# A minibinder against a DUF1249 protein

The target was a DUF1249 domain-containing protein from a Gammaproteobacteria bacterium.

Target sequence: MQSNYQFKLLNFNHLMQLYETNYCMIIRLLREKSMNKKPTSIKFSNHTLHYEPVSESKYTSIFKLYYKYWNDSSCNGEYHIKPHLIFTLYKDAKILDVQSLSQHQKFEDSINNKIKINLSIFKWLKSIISKPYIFQ

Starting binder: GDDDDDDFFDVDDYLEDDDDDIEEFEEVSKKHSSSFSIKGLESAKEYFKDQIKYLKENGGDEELISIYENPLEFLEQLLKEMKKFQ

Here is the predicted structure of the unmutated complex.
């Protein structure tokens, strides 16, 4: 009983800290004013990151963040987008959560799985904000 | 092999299991104590419930409904856990 409670407390604390850290990084990336509820391109030297708002309210901002790749090997030639994620920013709590839109993602409400995906987002955002960019 | 080149970033690479990444974050997190707003999350929860109800009653797109349903399901669990640790 005690050890299970302590294990849940540690994992919960990790998740909340990830949420808060990812919130800070997304605010740095988008510079608040870019969240004017309009699609925005963030241009890096070799590629472009796309910000696509989905829903905005007093309490939340829901959006997608992704790259587009042109797939020449397709006989149609089409853009491939990646990653397939939805971000939920909670304005008052100052946390950012993320979920996968992959159709193979069946399971997902465990704290451990949330830690894994949000840790992956931490690494990704850290890599993004370390590079120079401009808004288009 | 020709899968090339400009693979600047693949989130799937970051989603692979790696215990070293957790240790890196734990070192960063030890430098901060966090405080978060349950009230703000409760308000977001009620907003999601209202949006789901509105969309279902007005023939809303199922994909858009899921954008609110998925975070609502986890947010309810999260709030339950947060209240236990206060």

Every structure and binding outcome here came from computational prediction, with nothing measured in an assay.

## Along the binder's second helix

We began with F25Y+M82Q. The binder's Phe25 lay against the target's Gln17, Leu18, Thr21, Leu119 and Phe122, while Met82, in helix 4, touched target Phe12. The pair made the binder bind no differently in the model, so the parent stayed. Tyr25 hydrogen-bonded to the backbone of target His14 and Leu18 but left Leu119 and Phe122, perhaps an even trade. Gln82 still reached Phe12.

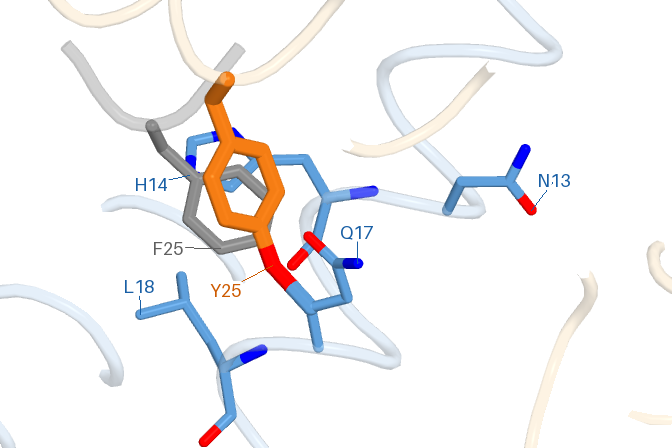
F25Y, overlaid on the new pose near target His14, Gln17 and Leu18, with the old side chain gray, the new one orange and target residues blue. Here and below, any dashes link polar atoms that lie close in one sampled model; some don't hold up in repeat predictions, and the text doesn't count them.

Step 2 was D21N+S34G. Binder Asp21 touched target Leu119 and formed a salt bridge with Lys123; Ser34, in a loop, grazed target Gln17 and Glu20. Carrying both, the binder was probably no different from the parent, which we kept. Asn21 retained both neighbours without the salt bridge, suggesting that the charge mattered little.

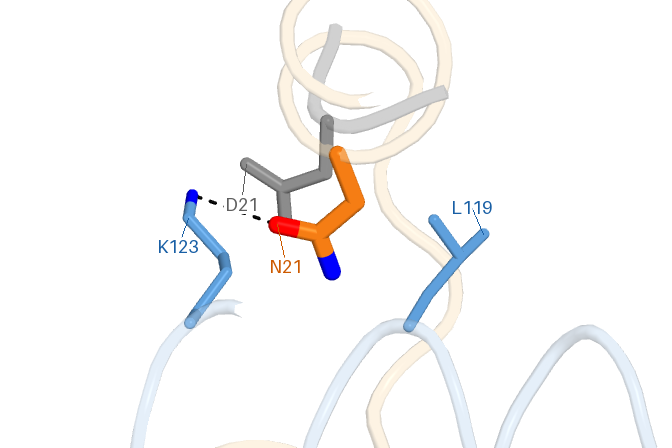
D21N beside target Leu119 and Lys123.

Next came V28E, at a valine with no lasting target contact. On this prediction, binding would be unchanged, and the parent stood. Glu28 met target Thr21, Met25 and Phe122 and paired with Arg28. The cost of taking a carboxylate out of water may have offset those gains.

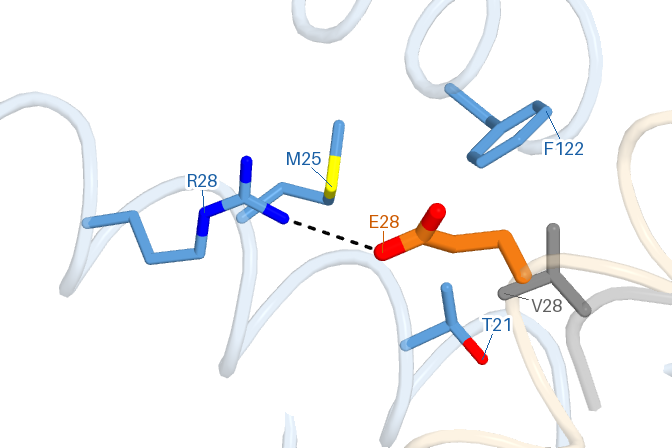
V28E, overlaid near target Thr21, Met25, Arg28 and Phe122.

## The fourth helix and surrounding contacts

Step 4 combined I22L+F36Y+F85Y. Binder Ile22 touched target Leu119, the loop residue Phe36 touched Phe12 and Met16, and Phe85, ending helix 4, touched Leu9 and Phe12. Compared with the parent, the trio produced tighter predicted binding and became the new parent. Leu22 made only glancing contact and Tyr36 kept just Met16, but Tyr85 added target Tyr5 and Lys8. That wider coverage was a plausible cause, though no mutation was tested alone.

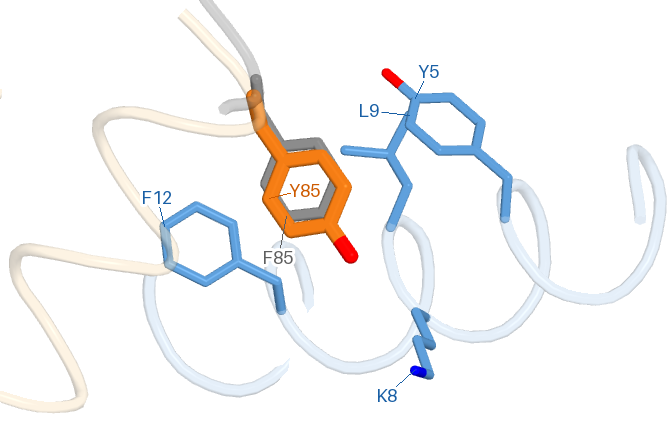
F85Y among target Tyr5, Lys8, Leu9 and Phe12.

Then we tried P71E. This helix 4 proline only skimmed the target's strand residues Thr88, Tyr90 and Gln99. When we put glutamate there, predicted affinity rose, and we carried it forward. Glu71 pressed against Thr88 and Asp97 and hydrogen-bonded to Tyr90 and Gln99. Those bonds apparently outweighed the nearby negative charge of Asp97, and removing proline may also have steadied the helix.

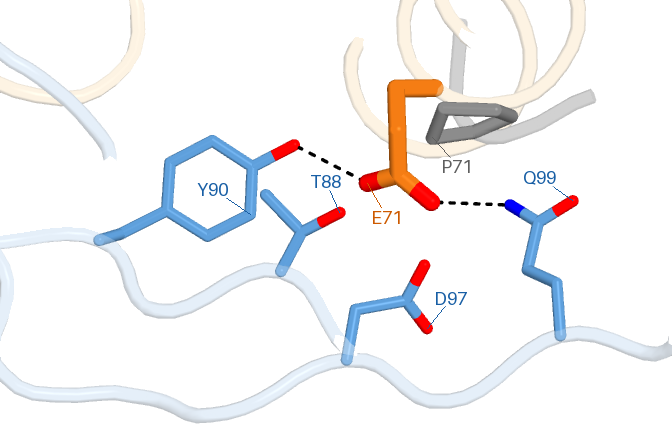
P71E facing target Thr88, Tyr90, Asp97 and Gln99.

Step 6 was D5F+G40A. Asp5, in helix 1, touched target Tyr69, and Gly40, in helix 3, brushed target Asp92. The pair made the binder bind better in the model and joined the parent. Phe5 found no steady partner, whereas Ala40 settled against Asp92 and Ala93, and binder Leu41 regained contact with target Ile95. Alanine's added methyl and preference for helices could explain this, although the two mutations were never separated.

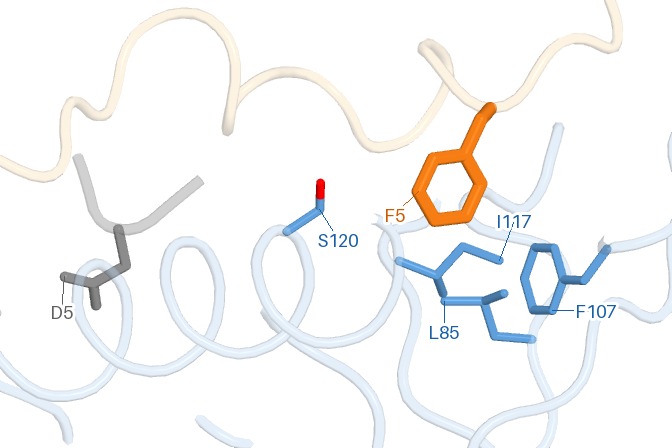
D5F, overlaid near target Leu85, Phe107, Ile117 and Ser120.

## The target's helices and strands

Back in helix 2, S29V replaced a serine that by then only grazed target Gln17. Carrying it, the binder probably bound like the parent, which remained. Val29 leaned on Gln17, but the pose shifted and binder Phe8 left target Trp124, possibly cancelling any benefit.

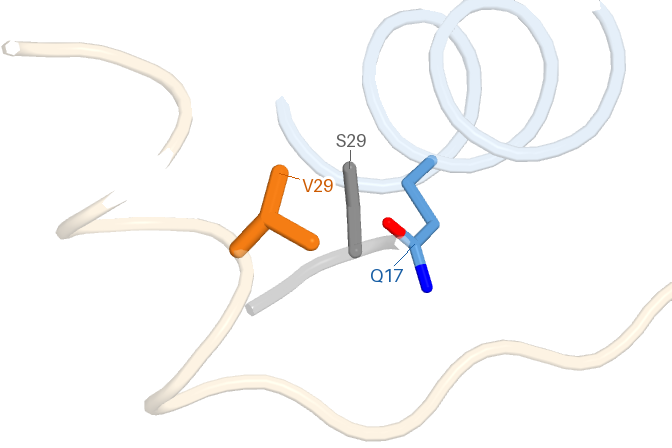
S29V, overlaid beside target Gln17.

Step 8 was D4G+A44L+Y68F. Asp4 had no regular partner, Ala44 in helix 3 sat against target Tyr90, and Tyr68 in helix 4 touched target Ile62 and hydrogen-bonded to Ser55. On this prediction, binding would be far weaker, so we discarded the set. The variant could not be placed reliably on the target. Leucine may have crowded Tyr90, and phenylalanine lacks the hydroxyl for Ser55, but either explanation remained a guess.

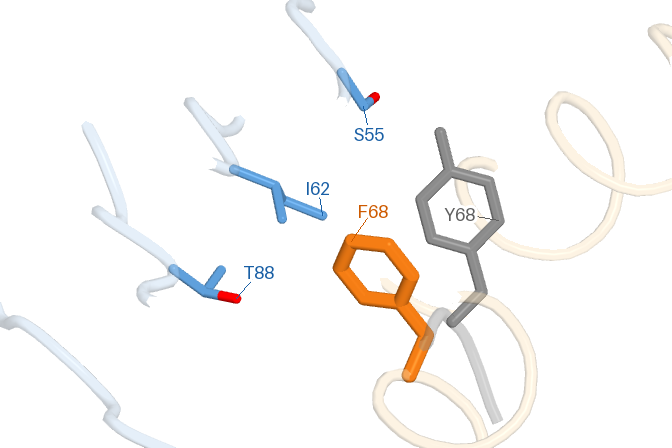
Y68F, laid onto the earlier pose near target Ser55, Ile62 and Thr88.

S29Y revisited the serine beside target Gln17. Compared with the parent, it produced equivalent predicted binding and was not adopted. Tyr29 rested on Gln17, and Phe8 again left Trp124. With a large ring faring like valine, size seemed unimportant here.

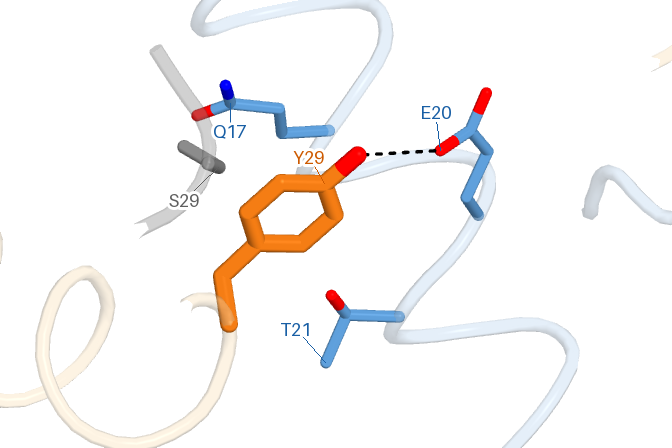
S29Y, overlaid near target Gln17, Glu20 and Thr21.

Step 10, E26D, shortened a helix 2 side chain that hydrogen-bonded to target His14. With aspartate in, computed affinity held, and so did the parent. Asp26 touched His14 without the bond. That bond had also vanished in the first three steps at no net cost, so it looked dispensable.

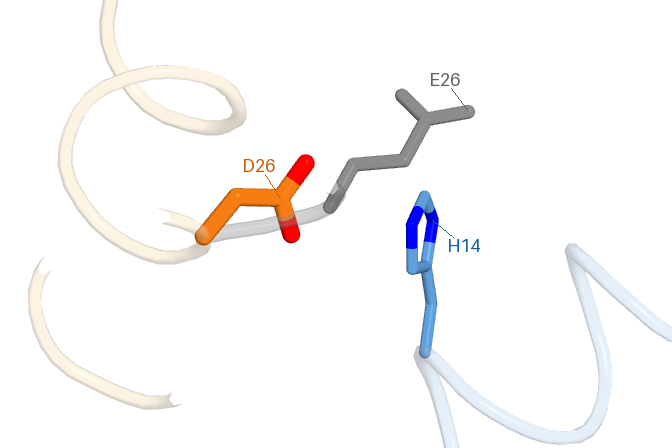
E26D, overlaid beside target His14.

Next was V11K+L22V. Val11, in helix 1, made slight contact with target Ser120, as Leu22 did with target His14. The pair was predicted to bind no differently, leaving the parent in place. Neither new side chain engaged the target consistently; presumably there had been little to lose.

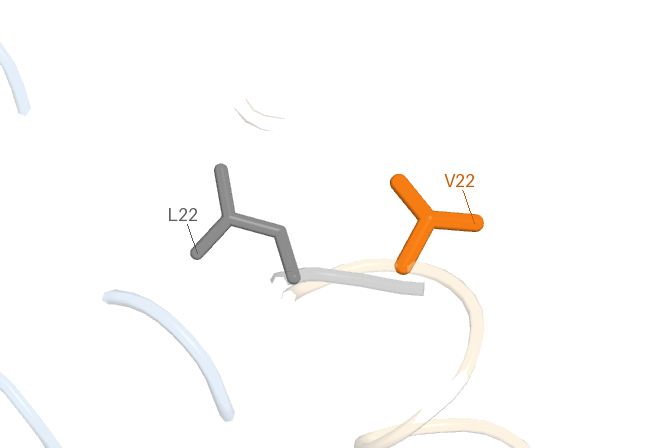
L22V, overlaid, with no target residue close enough to draw.

## Around target Tyr90 and out to the edges

Step 12 was F74Y. Phe74, in helix 4, nestled among target Tyr19, Tyr90, Ile95 and Asp97. Carrying tyrosine, the binder was probably weaker than the parent, and we dropped it. The pose shifted, and Tyr74 lay against target Phe107 and Lys114 instead. The original site likely had no comfortable place for a hydroxyl.

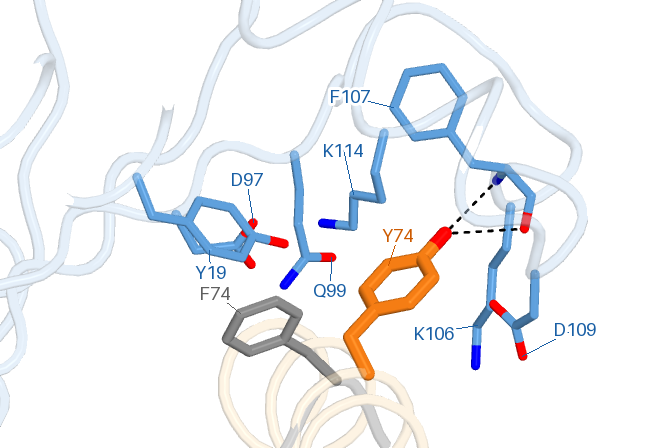
F74Y with target Tyr19, Asp97, Phe107 and Lys114.

Then came L41T+Y85W. Leu41, in helix 3, contacted target Tyr90, Ala93 and Ile95, while Tyr85 covered Tyr5, Lys8, Leu9 and Phe12. On this prediction, binding would be much weaker, and the parent was retained. No trustworthy pose emerged. Threonine may have fitted the nonpolar patch poorly, or tryptophan may have been too bulky.

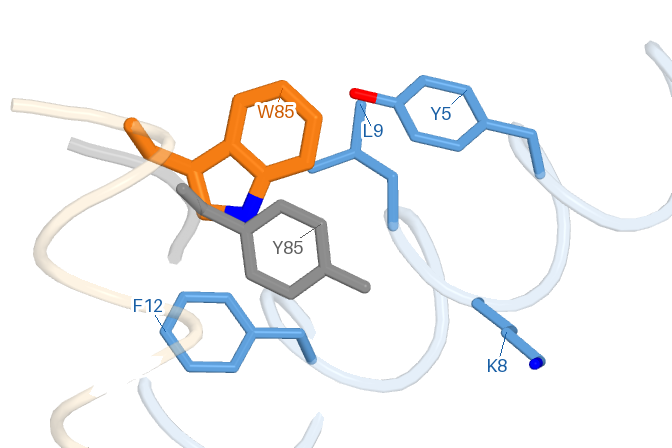
Y85W near target Tyr5, Lys8, Leu9 and Phe12.

Step 14 joined V11L+E26L+A44D. Val11 brushed target Ser120, Glu26 bonded to His14, and Ala44 touched Tyr90. Compared with the parent, these produced looser predicted binding and were set aside. Leu11 reached target Ser120 and Ile121, Leu26 stayed on His14, and Asp44 met Tyr90. Since the other two positions had tolerated changes, the charge against that ring was the likeliest cause, though it was not isolated.

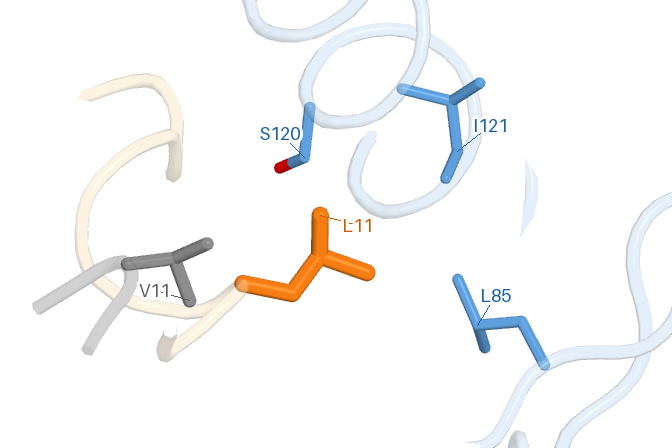
V11L, overlaid near target Leu85, Ser120 and Ile121.

Next was L41W+E71L. Leu41 occupied the patch at target Tyr90, Ala93 and Ile95, and Glu71 touched Thr88 and Asp97 while hydrogen-bonding to Tyr90. When we put both in, predicted affinity fell sharply, and neither was kept. The pose moved: Trp41 reached target Met16 and Tyr19 but lost Ala93, and Leu71 kept only Thr88. Extra bulk, the missing hydrogen bond, or both could have been responsible.

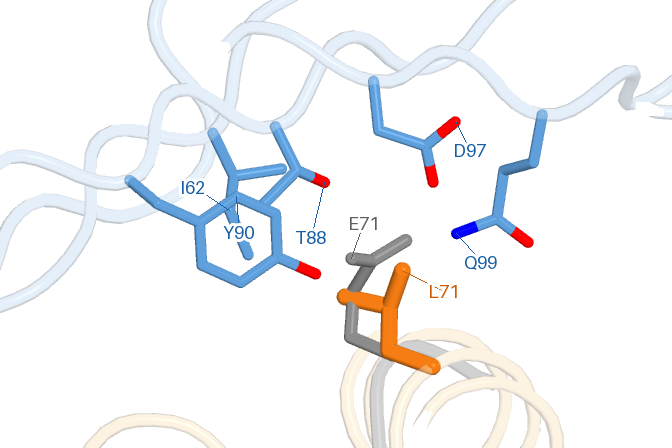
E71L near target Thr88, Tyr90, Asp97 and Gln99.

Step 16 was Y14N+S29N. The loop residue Tyr14 grazed target Lys123, as Ser29 did Gln17. The pair made no difference to modelled binding, and the parent stayed. Asn14 lost steady contact and Asn29 still only skimmed Gln17, consistent with both positions being peripheral.

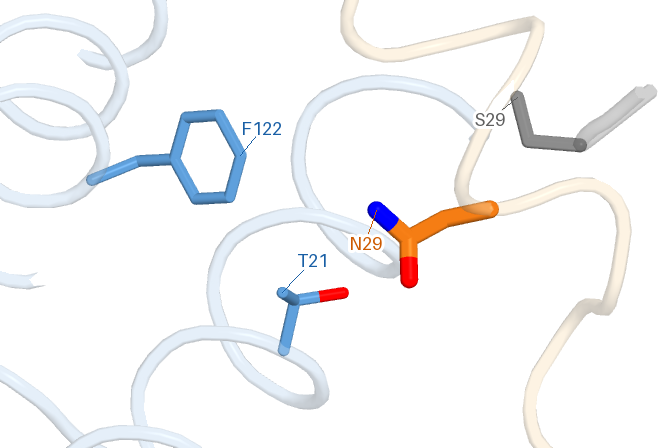
S29N, overlaid near target Thr21 and Phe122.

## The interface as a whole

The best design came from step 6 and carried D5F+I22L+F36Y+G40A+P71E+F85Y. Its predicted binding was far better than the starting binder's, with a confidently modelled interface.

Final binder: GDDDFDDFFDVDDYLEDDDDDLEEFEEVSKKHSSSYSIKALESAKEYFKDQIKYLKENGGDEELISIYENELEFLEQLLKEMKKYQ

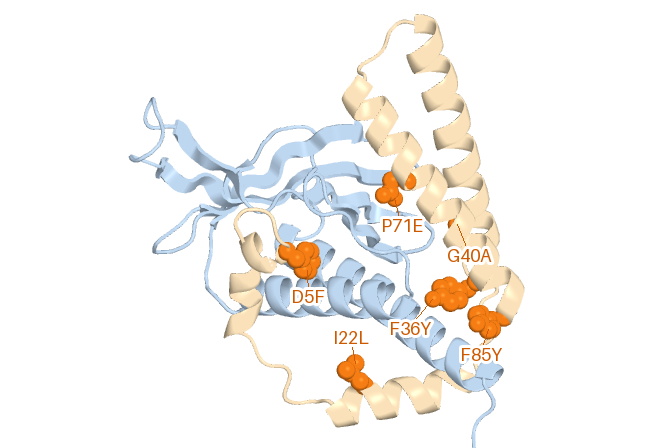
The final complex, with the target pale blue, the binder pale orange and side chains that differ from the start as orange spheres.

The predictions favored an interface carried by binder helices 3 and 4. Around target Tyr90 and its neighbours, they favored small alanines at 40 and 44, leucine at 41, phenylalanine at 74 and a hydrogen-bonding glutamate at 71. Binder Phe48, Ile67 and Tyr68 covered target Ile62, with Tyr68 also bonding to Ser55. Binder Leu78, Met82 and Tyr85 gathered around target Phe12. Only the preferences at 71 and 74 rested on single mutations.

They disfavored a hydroxyl at 74 and, less certainly, bulk or charge at 44, threonine or tryptophan at 41, leucine at 71, tryptophan at 85 and loss of Tyr68's hydroxyl. Extra contacts from helix 2 brought no predicted gain, so the more promising choice was close packing and well-placed hydrogen bonds around target Tyr90.